Biochemist: The target is the RNA chaperone Hfq from Chromobacterium: MQNHTQAGQHRFKGHDAVLARAQDAKKEIALRLMDGTYVSGVIVARDRYTISLRAPSKGVWIYYKSAICGFSVAE

The starting binder is a nanobody, numbered sequentially along its chain: QVQLVESGGGSVQAGGSLRLSCAASGQISSFRVVGWFRQAPGKEREGVAALNTGDGKTYYADSVKGRFTVSLDNAKNTVYLQMNSLKPEDTALYYCAATYFDFGEPLPPNGYGYWGQGTQVTVSA

Here is the predicted structure of the unmutated complex.
Amino acid sequence: MQNHTQAGQHRFKGHDAVLARAQDAKKEIALRLMDGTYVSGVIVARDRYTISLRAPSKGVWIYYKSAICGFSVAE
Amino acid sequence: QVQLVESGGGSVQAGGSLRLSCAASGQISSFRVVGWFRQAPGKEREGVAALNTGDGKTYYADSVKGRFTVSLDNAKNTVYLQMNSLKPEDTALYYCAATYFDFGEPLPPNGYGYWGQGTQVTVSA
């Protein structure tokens, strides 16, 4: 019972906590998109469904999380 | 905040040389890859050269191979682009870019999260 709720809250909190820390620290992140390509940038905004990256060559792009296979944060 | 600043741009006659410099507010060698890009008016930004700071491997666009050399001077905390045998087609705004990631193909600009403001290079016929 409690495991289902904690796992769901933990999973949602876990990935968003990582994104929140990366945004606060202005760290570069890399998104792997579903078409197999990568995009690198710094998070300028995020919400439940999206991540917005600033990459000066392209400006600010809003990526739907559903189009992302995964992400990595620069160390 | 990561900041990159290019310098060394200018005007030169065809056949001449220029050396561009890219300085970082922190250690430039902490980036995995540092690249040089250029954008001519009305054209898309294109990769010119790149250096992987971990293994020292360099990469060049075919259009500049043999004429341009990218290098790192750790003591001066600077990445250089030596441009020789310049052609009018090399006229562009040149950007330094850097990333902490290594995707194996460093000429596409999408893999770079940090960019300078650019330095103009103009090559007269």

Where do they meet?

Structural biologist: Mostly on the target's strands, including Ile29, Ala30, Tyr38 to Gly41 and Ser72, and on adjoining loops carrying Glu28, Val42, Pro56 and Ala74. The nanobody uses its CDR3 loop, home to every position we will discuss, with help from framework residues Arg45 and Trp115. All structures and outcomes here are computed predictions, untested by experiment.

Biochemist: Each round modifies the best binder so far, our working design. Does Tyr100Ile leave its affinity intact?

Structural biologist: No, predicted affinity drops sharply. The binder's Tyr100 rests against target Ala74 and hydrogen-bonds through its backbone to target Glu28. With isoleucine, no reliable complex emerges. Branching so close to the backbone may disturb that bond.

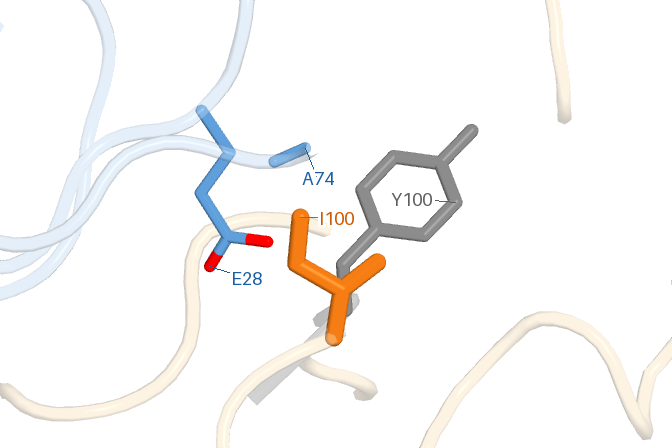
Tyr100Ile near target Glu28 and Ala74, with the old side chain gray, the new one orange and target residues blue. Dashes in these pictures mark polar contacts in a single prediction; the description keeps to bonds found in a majority of the models.

Biochemist: Evaluate Tyr100Met: better, worse or equivalent?

Structural biologist: About equivalent in the predictions, so tyrosine stays. Unbranched methionine keeps both interactions, suggesting that the ring is dispensable. Elsewhere, binder Pro109 and Asn110 gain contact with target Pro56 and Val39 respectively, while binder Arg45 leaves target Ser57.

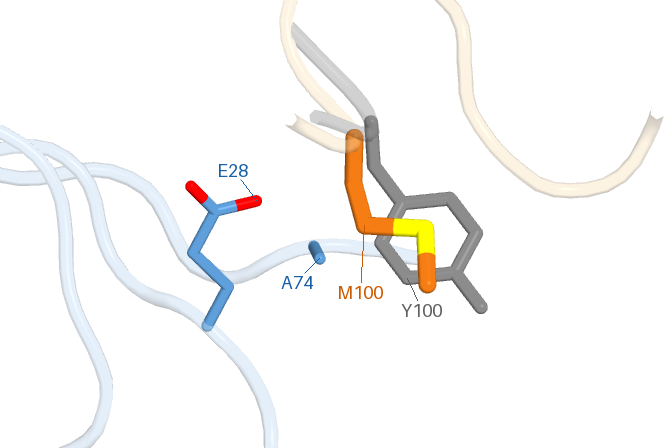
Tyr100Met beside target Glu28 and Ala74.

Biochemist: Would Gly111Ser make the binder worse or better?

Structural biologist: Much worse, as modelled. The binder's Gly111 makes a backbone hydrogen bond to target Ser40. Serine could in principle do likewise, yet the variant cannot be placed confidently, and the contacts do not say why.

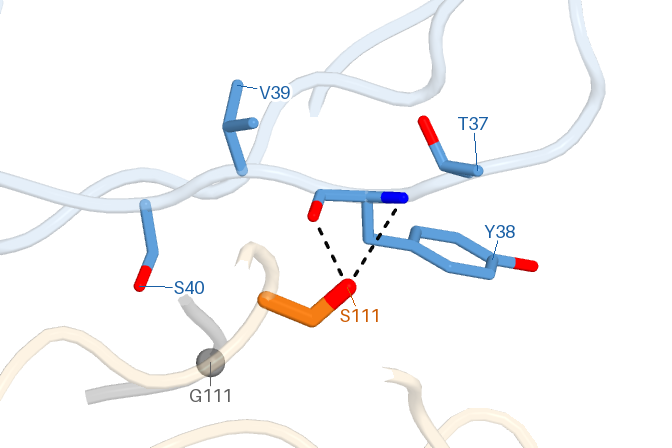
Gly111Ser with target Thr37, Tyr38, Val39 and Ser40.

Biochemist: Is Asn110Arg/Tyr114Phe an improvement or a regression?

Structural biologist: A predicted improvement, and it becomes the working design. Binder Arg110 keeps the backbone-to-backbone hydrogen bond with target Ser40, but trades asparagine's hydrogen bond and packing with target Lys58 for contact with Val39. Binder Phe114 still lies against target Glu28 and Val42, though without the hydroxyl it loses a hydrogen bond to the Glu28 backbone. Binder Arg45 also leaves target Ser57. Nonpolar contact may matter more here than the lost bonds, but neither replacement can take the credit alone.

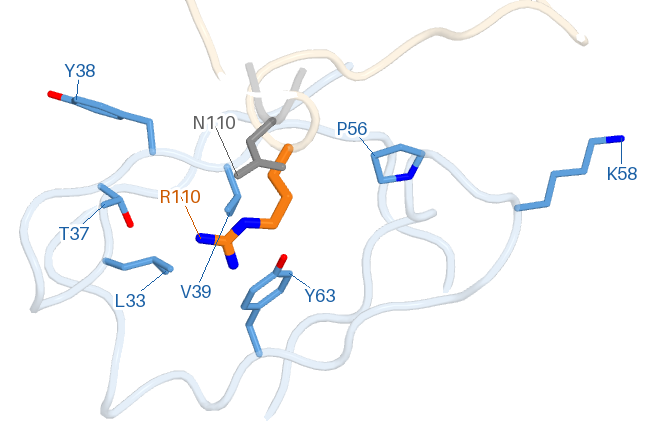
Asn110Arg among target residues including Val39, Pro56 and Lys58.

Biochemist: Describe how Gly113Asn binds compared with that design.

Structural biologist: It is expected to bind far more weakly. The binder's Gly113 hydrogen-bonds through its backbone to target Glu28, and asparagine yields no dependable pose. That close approach may leave little room for a side chain.

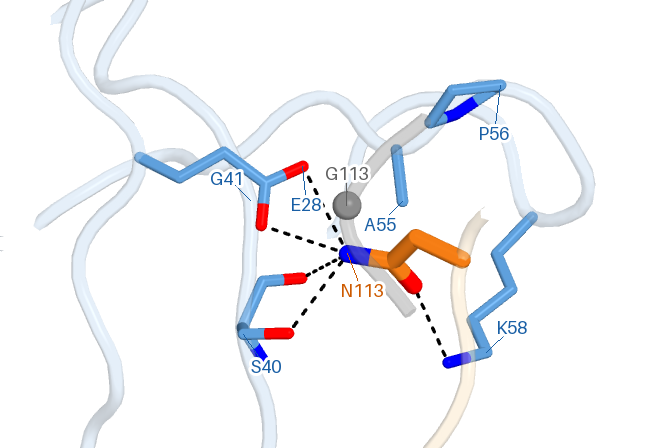
Gly113Asn near target Glu28, Ser40, Gly41 and Lys58.

Biochemist: Does Phe101Leu leave affinity intact?

Structural biologist: No, computed affinity falls steeply. The binder's Phe101 spreads across target Glu28, Ile29, Ala30, Ser72, Val73 and Ala74. Leucine gives no convincing complex. It is hydrophobic too, but probably cannot cover that patch as a broad, flat ring does.

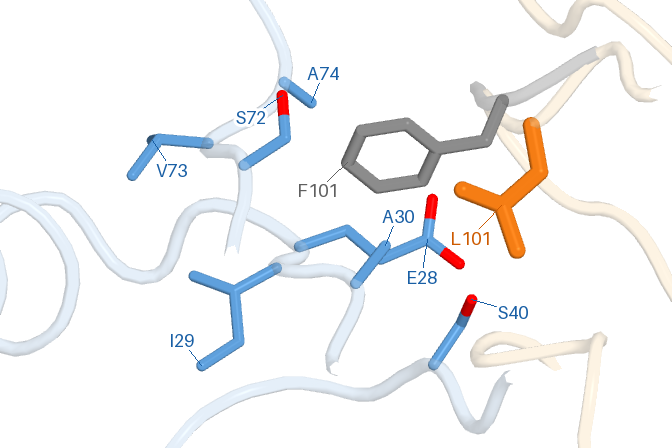
Phe101Leu laid onto the earlier design's pose, with target Glu28 to Ala30 and Ser72 to Ala74.

Biochemist: How would you rate Gly111Gln?

Structural biologist: A better binder in the model, so glutamine is carried forward. It keeps the backbone hydrogen bond to target Ser40 and adds no clear contact, leaving the gain unexplained. Evidently this position can accept a side chain, although serine fared badly in the starting design.

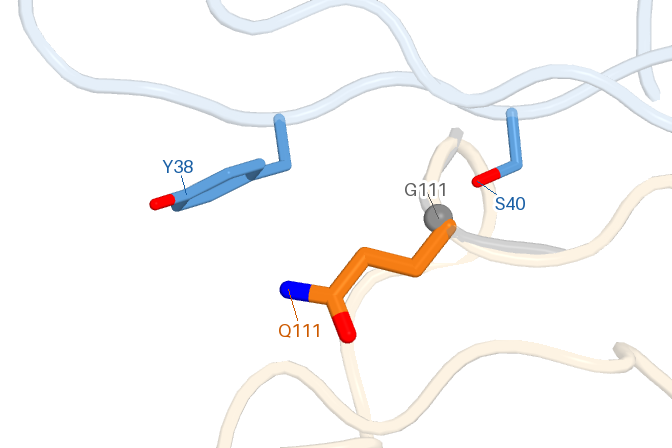
Gly111Gln beside target Tyr38 and Ser40.

Biochemist: Would Phe101Ile/Tyr112Asn make binding worse or better?

Structural biologist: Far worse, by prediction, with no trustworthy pose. The binder's Tyr112 only grazes target Glu28 and Ser40, whereas its Phe101 makes extensive contact. Losing that ring is the likelier cause, but Tyr112 could also help shape the loop.

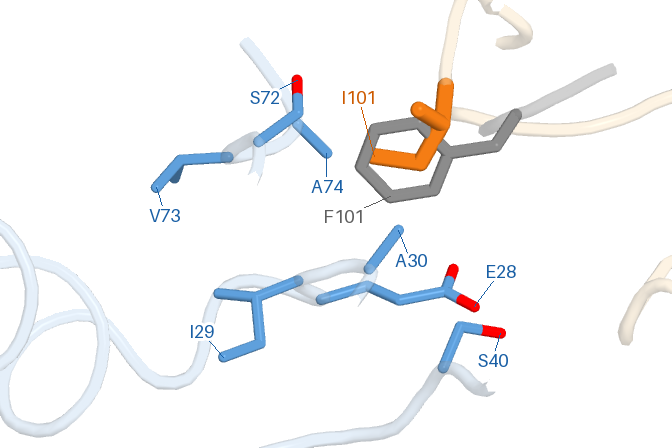
Phe101Ile with target Glu28 to Ala30 and Ser72 to Ala74.

Biochemist: Is Phe101His an improvement or a regression?

Structural biologist: A large predicted regression. Histidine still touches target Glu28, Ile29, Ala30 and Ala74, and even adds a hydrogen bond to Glu28, but it loses Ser72 and Val73. The smaller, more polar ring apparently gives up more in coverage than the bond repays.

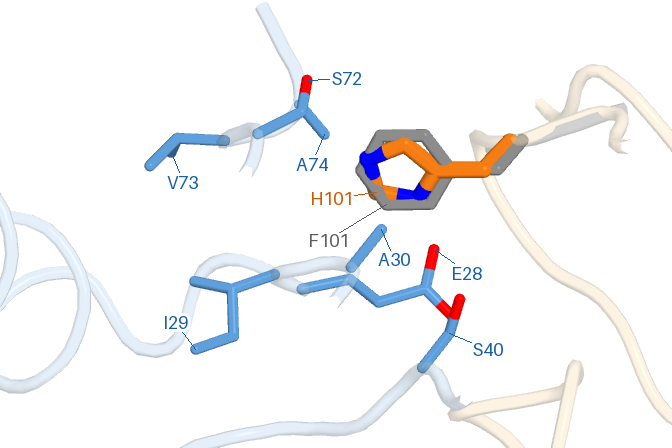
Phe101His with target Glu28 to Ala30 and Ser72 to Ala74.

Biochemist: How does Thr99Val/Arg110Pro compare with the working design?

Structural biologist: Its modelled binding is much weaker, and no pose is credible. Valine lacks the hydroxyl with which binder Thr99 hydrogen-bonds to target Glu28. Proline has no backbone NH and restricts the chain, which could break binder residue 110's pairing with target Ser40. Either might be enough.

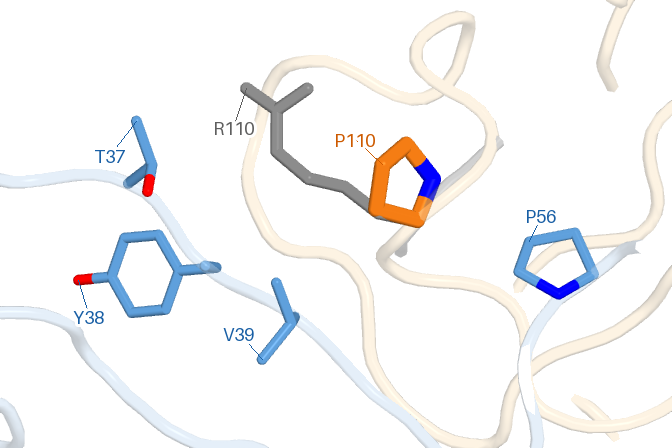
Arg110Pro laid onto the earlier design's pose, near target Tyr38, Val39 and Pro56.

Biochemist: Does Phe103Tyr preserve affinity?

Structural biologist: No, predicted affinity drops. The binder's Phe103 sits against target Ala30 and Tyr38. Tyrosine retains both contacts and adds a hydrogen bond to target Ser40. Perhaps that bond does not offset the cost of taking the hydroxyl out of water.

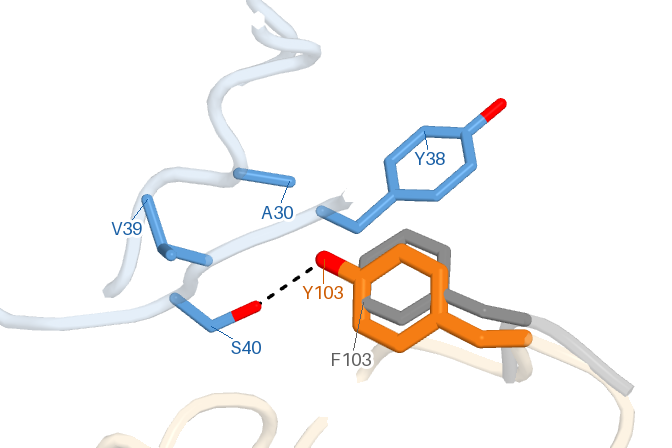
Phe103Tyr with target Ala30, Tyr38, Val39 and Ser40.

Biochemist: Evaluate Gln111Tyr: better, worse or equivalent?

Structural biologist: Much worse in the predictions. The backbone hydrogen bond to target Ser40 survives, and both the new ring and binder Arg110 gain contact with target Tyr38. Those contacts do not account for the loss, but they show that touching more of the target need not help.

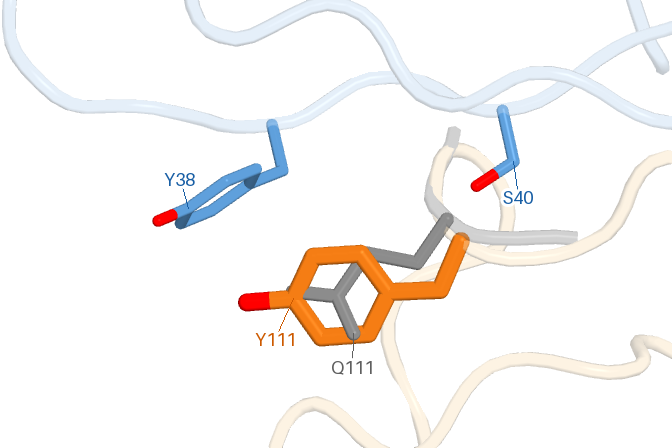
Gln111Tyr beside target Tyr38 and Ser40.

Biochemist: Would Phe103Tyr/Gly113His make the binder worse or better?

Structural biologist: It is computed to be far worse, with no reliable placement. Tyrosine at binder position 103, by target Ala30 and Tyr38, is already unfavorable alone. Histidine may compound that by crowding the spot where the binder's backbone meets target Glu28.

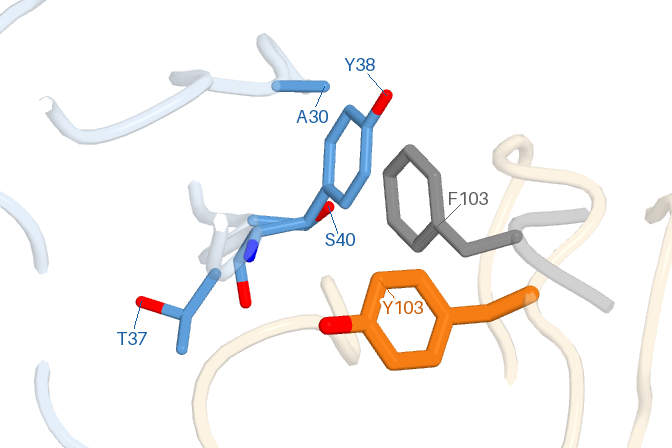
Phe103Tyr laid onto the earlier design's pose, near target Ala30, Tyr38 and Ser40.

Biochemist: With Gln111 now present, is Phe101Leu an improvement or a regression?

Structural biologist: Again a large predicted regression, without a convincing complex. Glutamine elsewhere in the loop does not appear to compensate for removing the ring from the patch around target Ala30 and Val73.

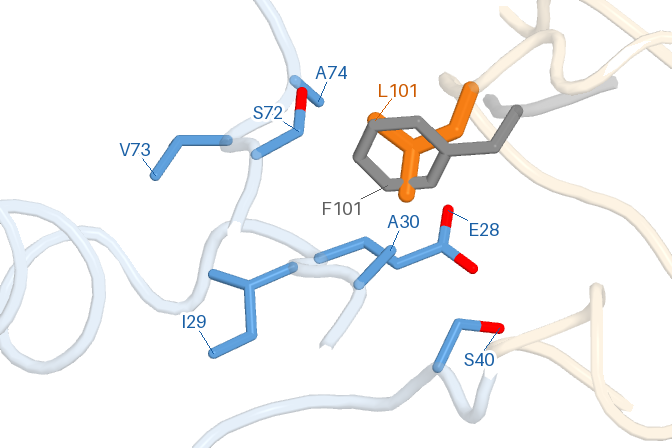
Phe101Leu with target Glu28 to Ala30 and Ser72 to Ala74.

Biochemist: Describe how Arg110Leu/Gly113Asn binds.

Structural biologist: Far more weakly than the working design, according to the model, which cannot settle on a pose. Binder residue 110 normally meets target Val39 and Ser40, and residue 113 meets Glu28. Since Gly113Asn is damaging alone in an earlier design, this says little about leucine.

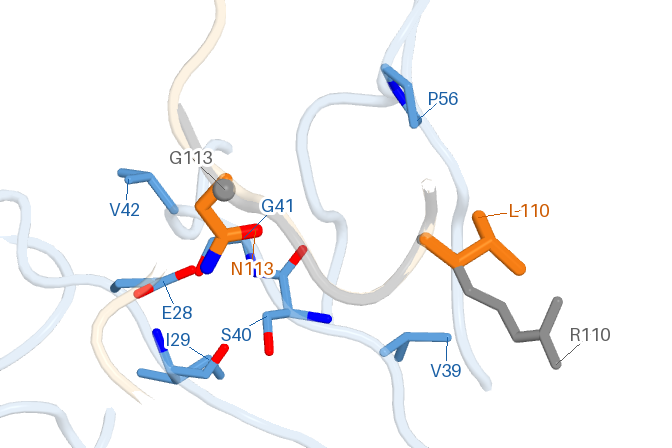
Arg110Leu/Gly113Asn laid onto the earlier design's pose, near target Glu28, Val39, Ser40 and Pro56.

Biochemist: Does Gly113Asn alone leave the current design's affinity intact?

Structural biologist: No, expected affinity falls sharply. This time a shifted pose appears. Binder Asn113 gives up target Glu28 and hydrogen-bonds to Ser40 and Lys58 instead. Binder Thr99 and Tyr100 also lose their hydrogen bonds to Glu28, and binder Arg45 loses its bond to the target's Pro56 backbone. Fresh contacts, such as binder Phe114 with Pro56, do not make up for it. One added side chain seems to dislodge the whole network around Glu28.

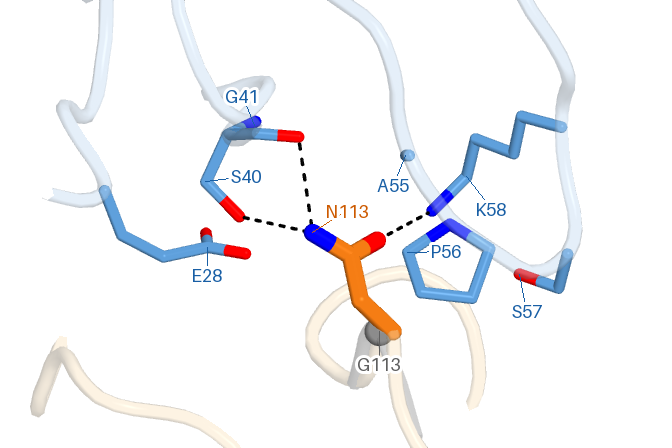
Gly113Asn with the old binder laid onto the new pose, near target Glu28, Ser40 and Lys58.

Biochemist: How would you rate Phe103Ile?

Structural biologist: A much worse binder, as predicted, with no dependable pose. A short, branched side chain probably cannot span target Ala30 and Tyr38 as phenylalanine does. Taken with the tyrosine result, this suggests a preference for a plain nonpolar ring.

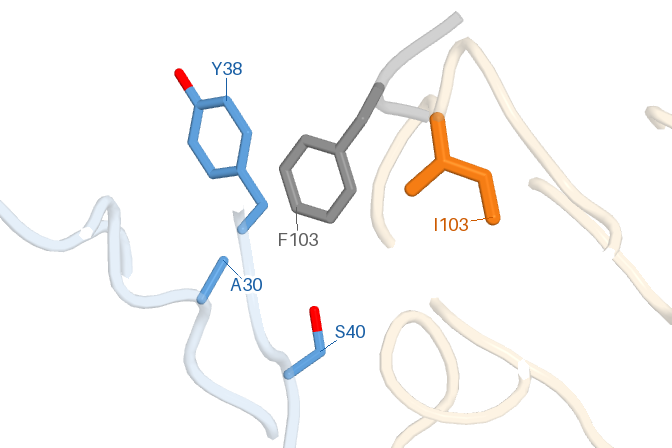
Phe103Ile with target Ala30, Tyr38 and Ser40.

Biochemist: Would Arg110Leu alone make binding worse or better?

Structural biologist: Better, in the model, and it joins the working design. Leucine keeps the backbone pairing with target Ser40 and the contact with Val39, and also reaches target Pro56 and Trp61, while binder Pro109 loses touch with Pro56. This hydrophobic cluster plausibly suits leucine better than charged arginine. It also points to Gly113Asn as the problem in the earlier pair.

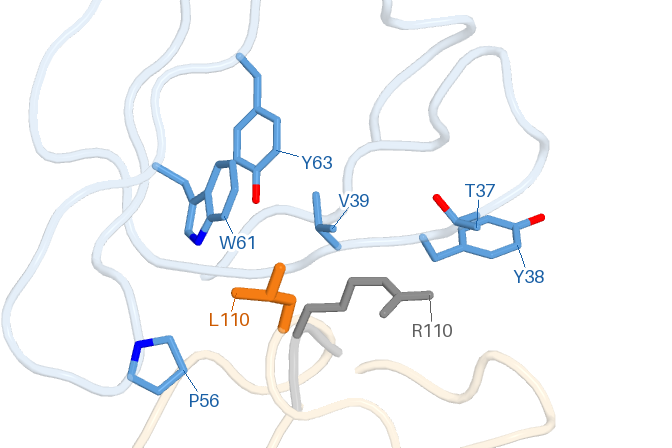
Arg110Leu among target residues including Val39, Pro56 and Trp61.

Biochemist: Is Phe101His/Phe103Val an improvement or a regression?

Structural biologist: A large computed regression, with no credible complex. Both of the binder's phenylalanines flanking target Ala30 are gone. Histidine at 101 is harmful alone in an earlier design, and valine may share isoleucine's poor reach at 103, but their contributions cannot be separated.

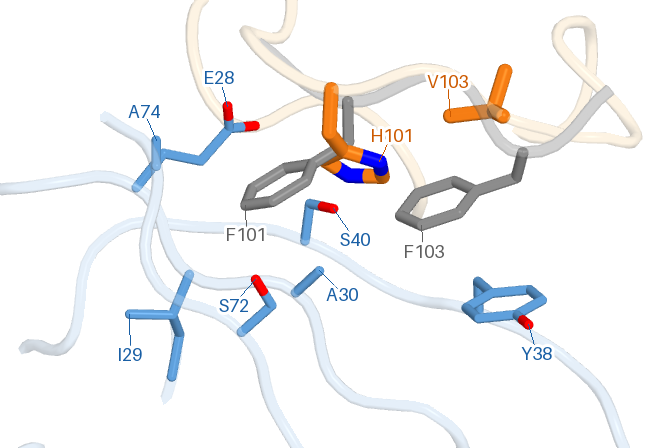
Phe101His/Phe103Val laid onto the earlier design's pose, near target Glu28, Ala30, Tyr38 and Ala74.

Biochemist: Which design comes out best overall?

Structural biologist: The one carrying Asn110Leu/Gly111Gln/Tyr114Phe. It is predicted to bind far better than the starting nanobody, with a confidently modelled interface. Its sequence is: QVQLVESGGGSVQAGGSLRLSCAASGQISSFRVVGWFRQAPGKEREGVAALNTGDGKTYYADSVKGRFTVSLDNAKNTVYLQMNSLKPEDTALYYCAATYFDFGEPLPPLQYGFWGQGTQVTVSA

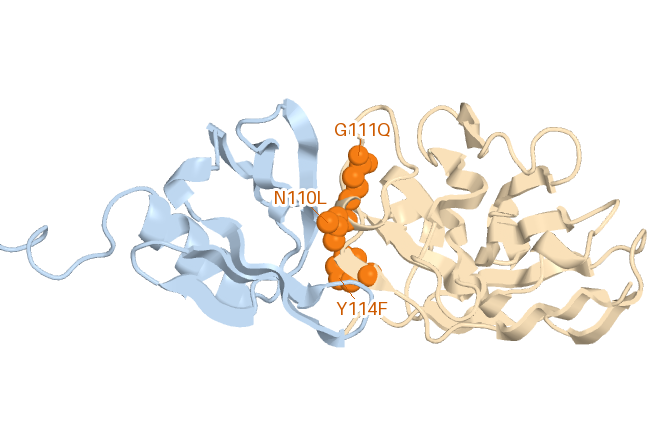
The final complex, with the target pale blue, the binder pale orange and side chains that differ from the start as orange spheres.

Biochemist: So what does this target want from a binder?

Structural biologist: The predictions favor hydrogen bonds to target Glu28 and Ser40, surrounded by well-fitted nonpolar side chains. Glu28 is held by binder Thr99 and the backbones of residues 100 and 113. Glycine is favored at 113, and tyrosine or methionine over isoleucine at 100. Ser40 is held by the backbones of binder residues 110 and 111. Leucine does best at 110, against target Val39, Pro56 and Trp61, and glutamine at 111, for reasons the contacts leave unclear.

Phenylalanine is favored at binder position 101, covering the patch from target Glu28 to Ala30 and Ser72 to Ala74, and at 103, against Ala30 and Tyr38. Binder Phe114 lies against target Glu28 and Val42, though its own benefit is never isolated, and framework Arg45 and Trp115 meet target Pro56.

The predictions argue against smaller or more polar replacements at binder positions 101 and 103, added bulk at 113, serine or tyrosine at 111, and combining valine at 99 with proline at 110. Above all, they do not reward a new hydrogen bond that comes at the expense of nonpolar coverage or the network around target Glu28.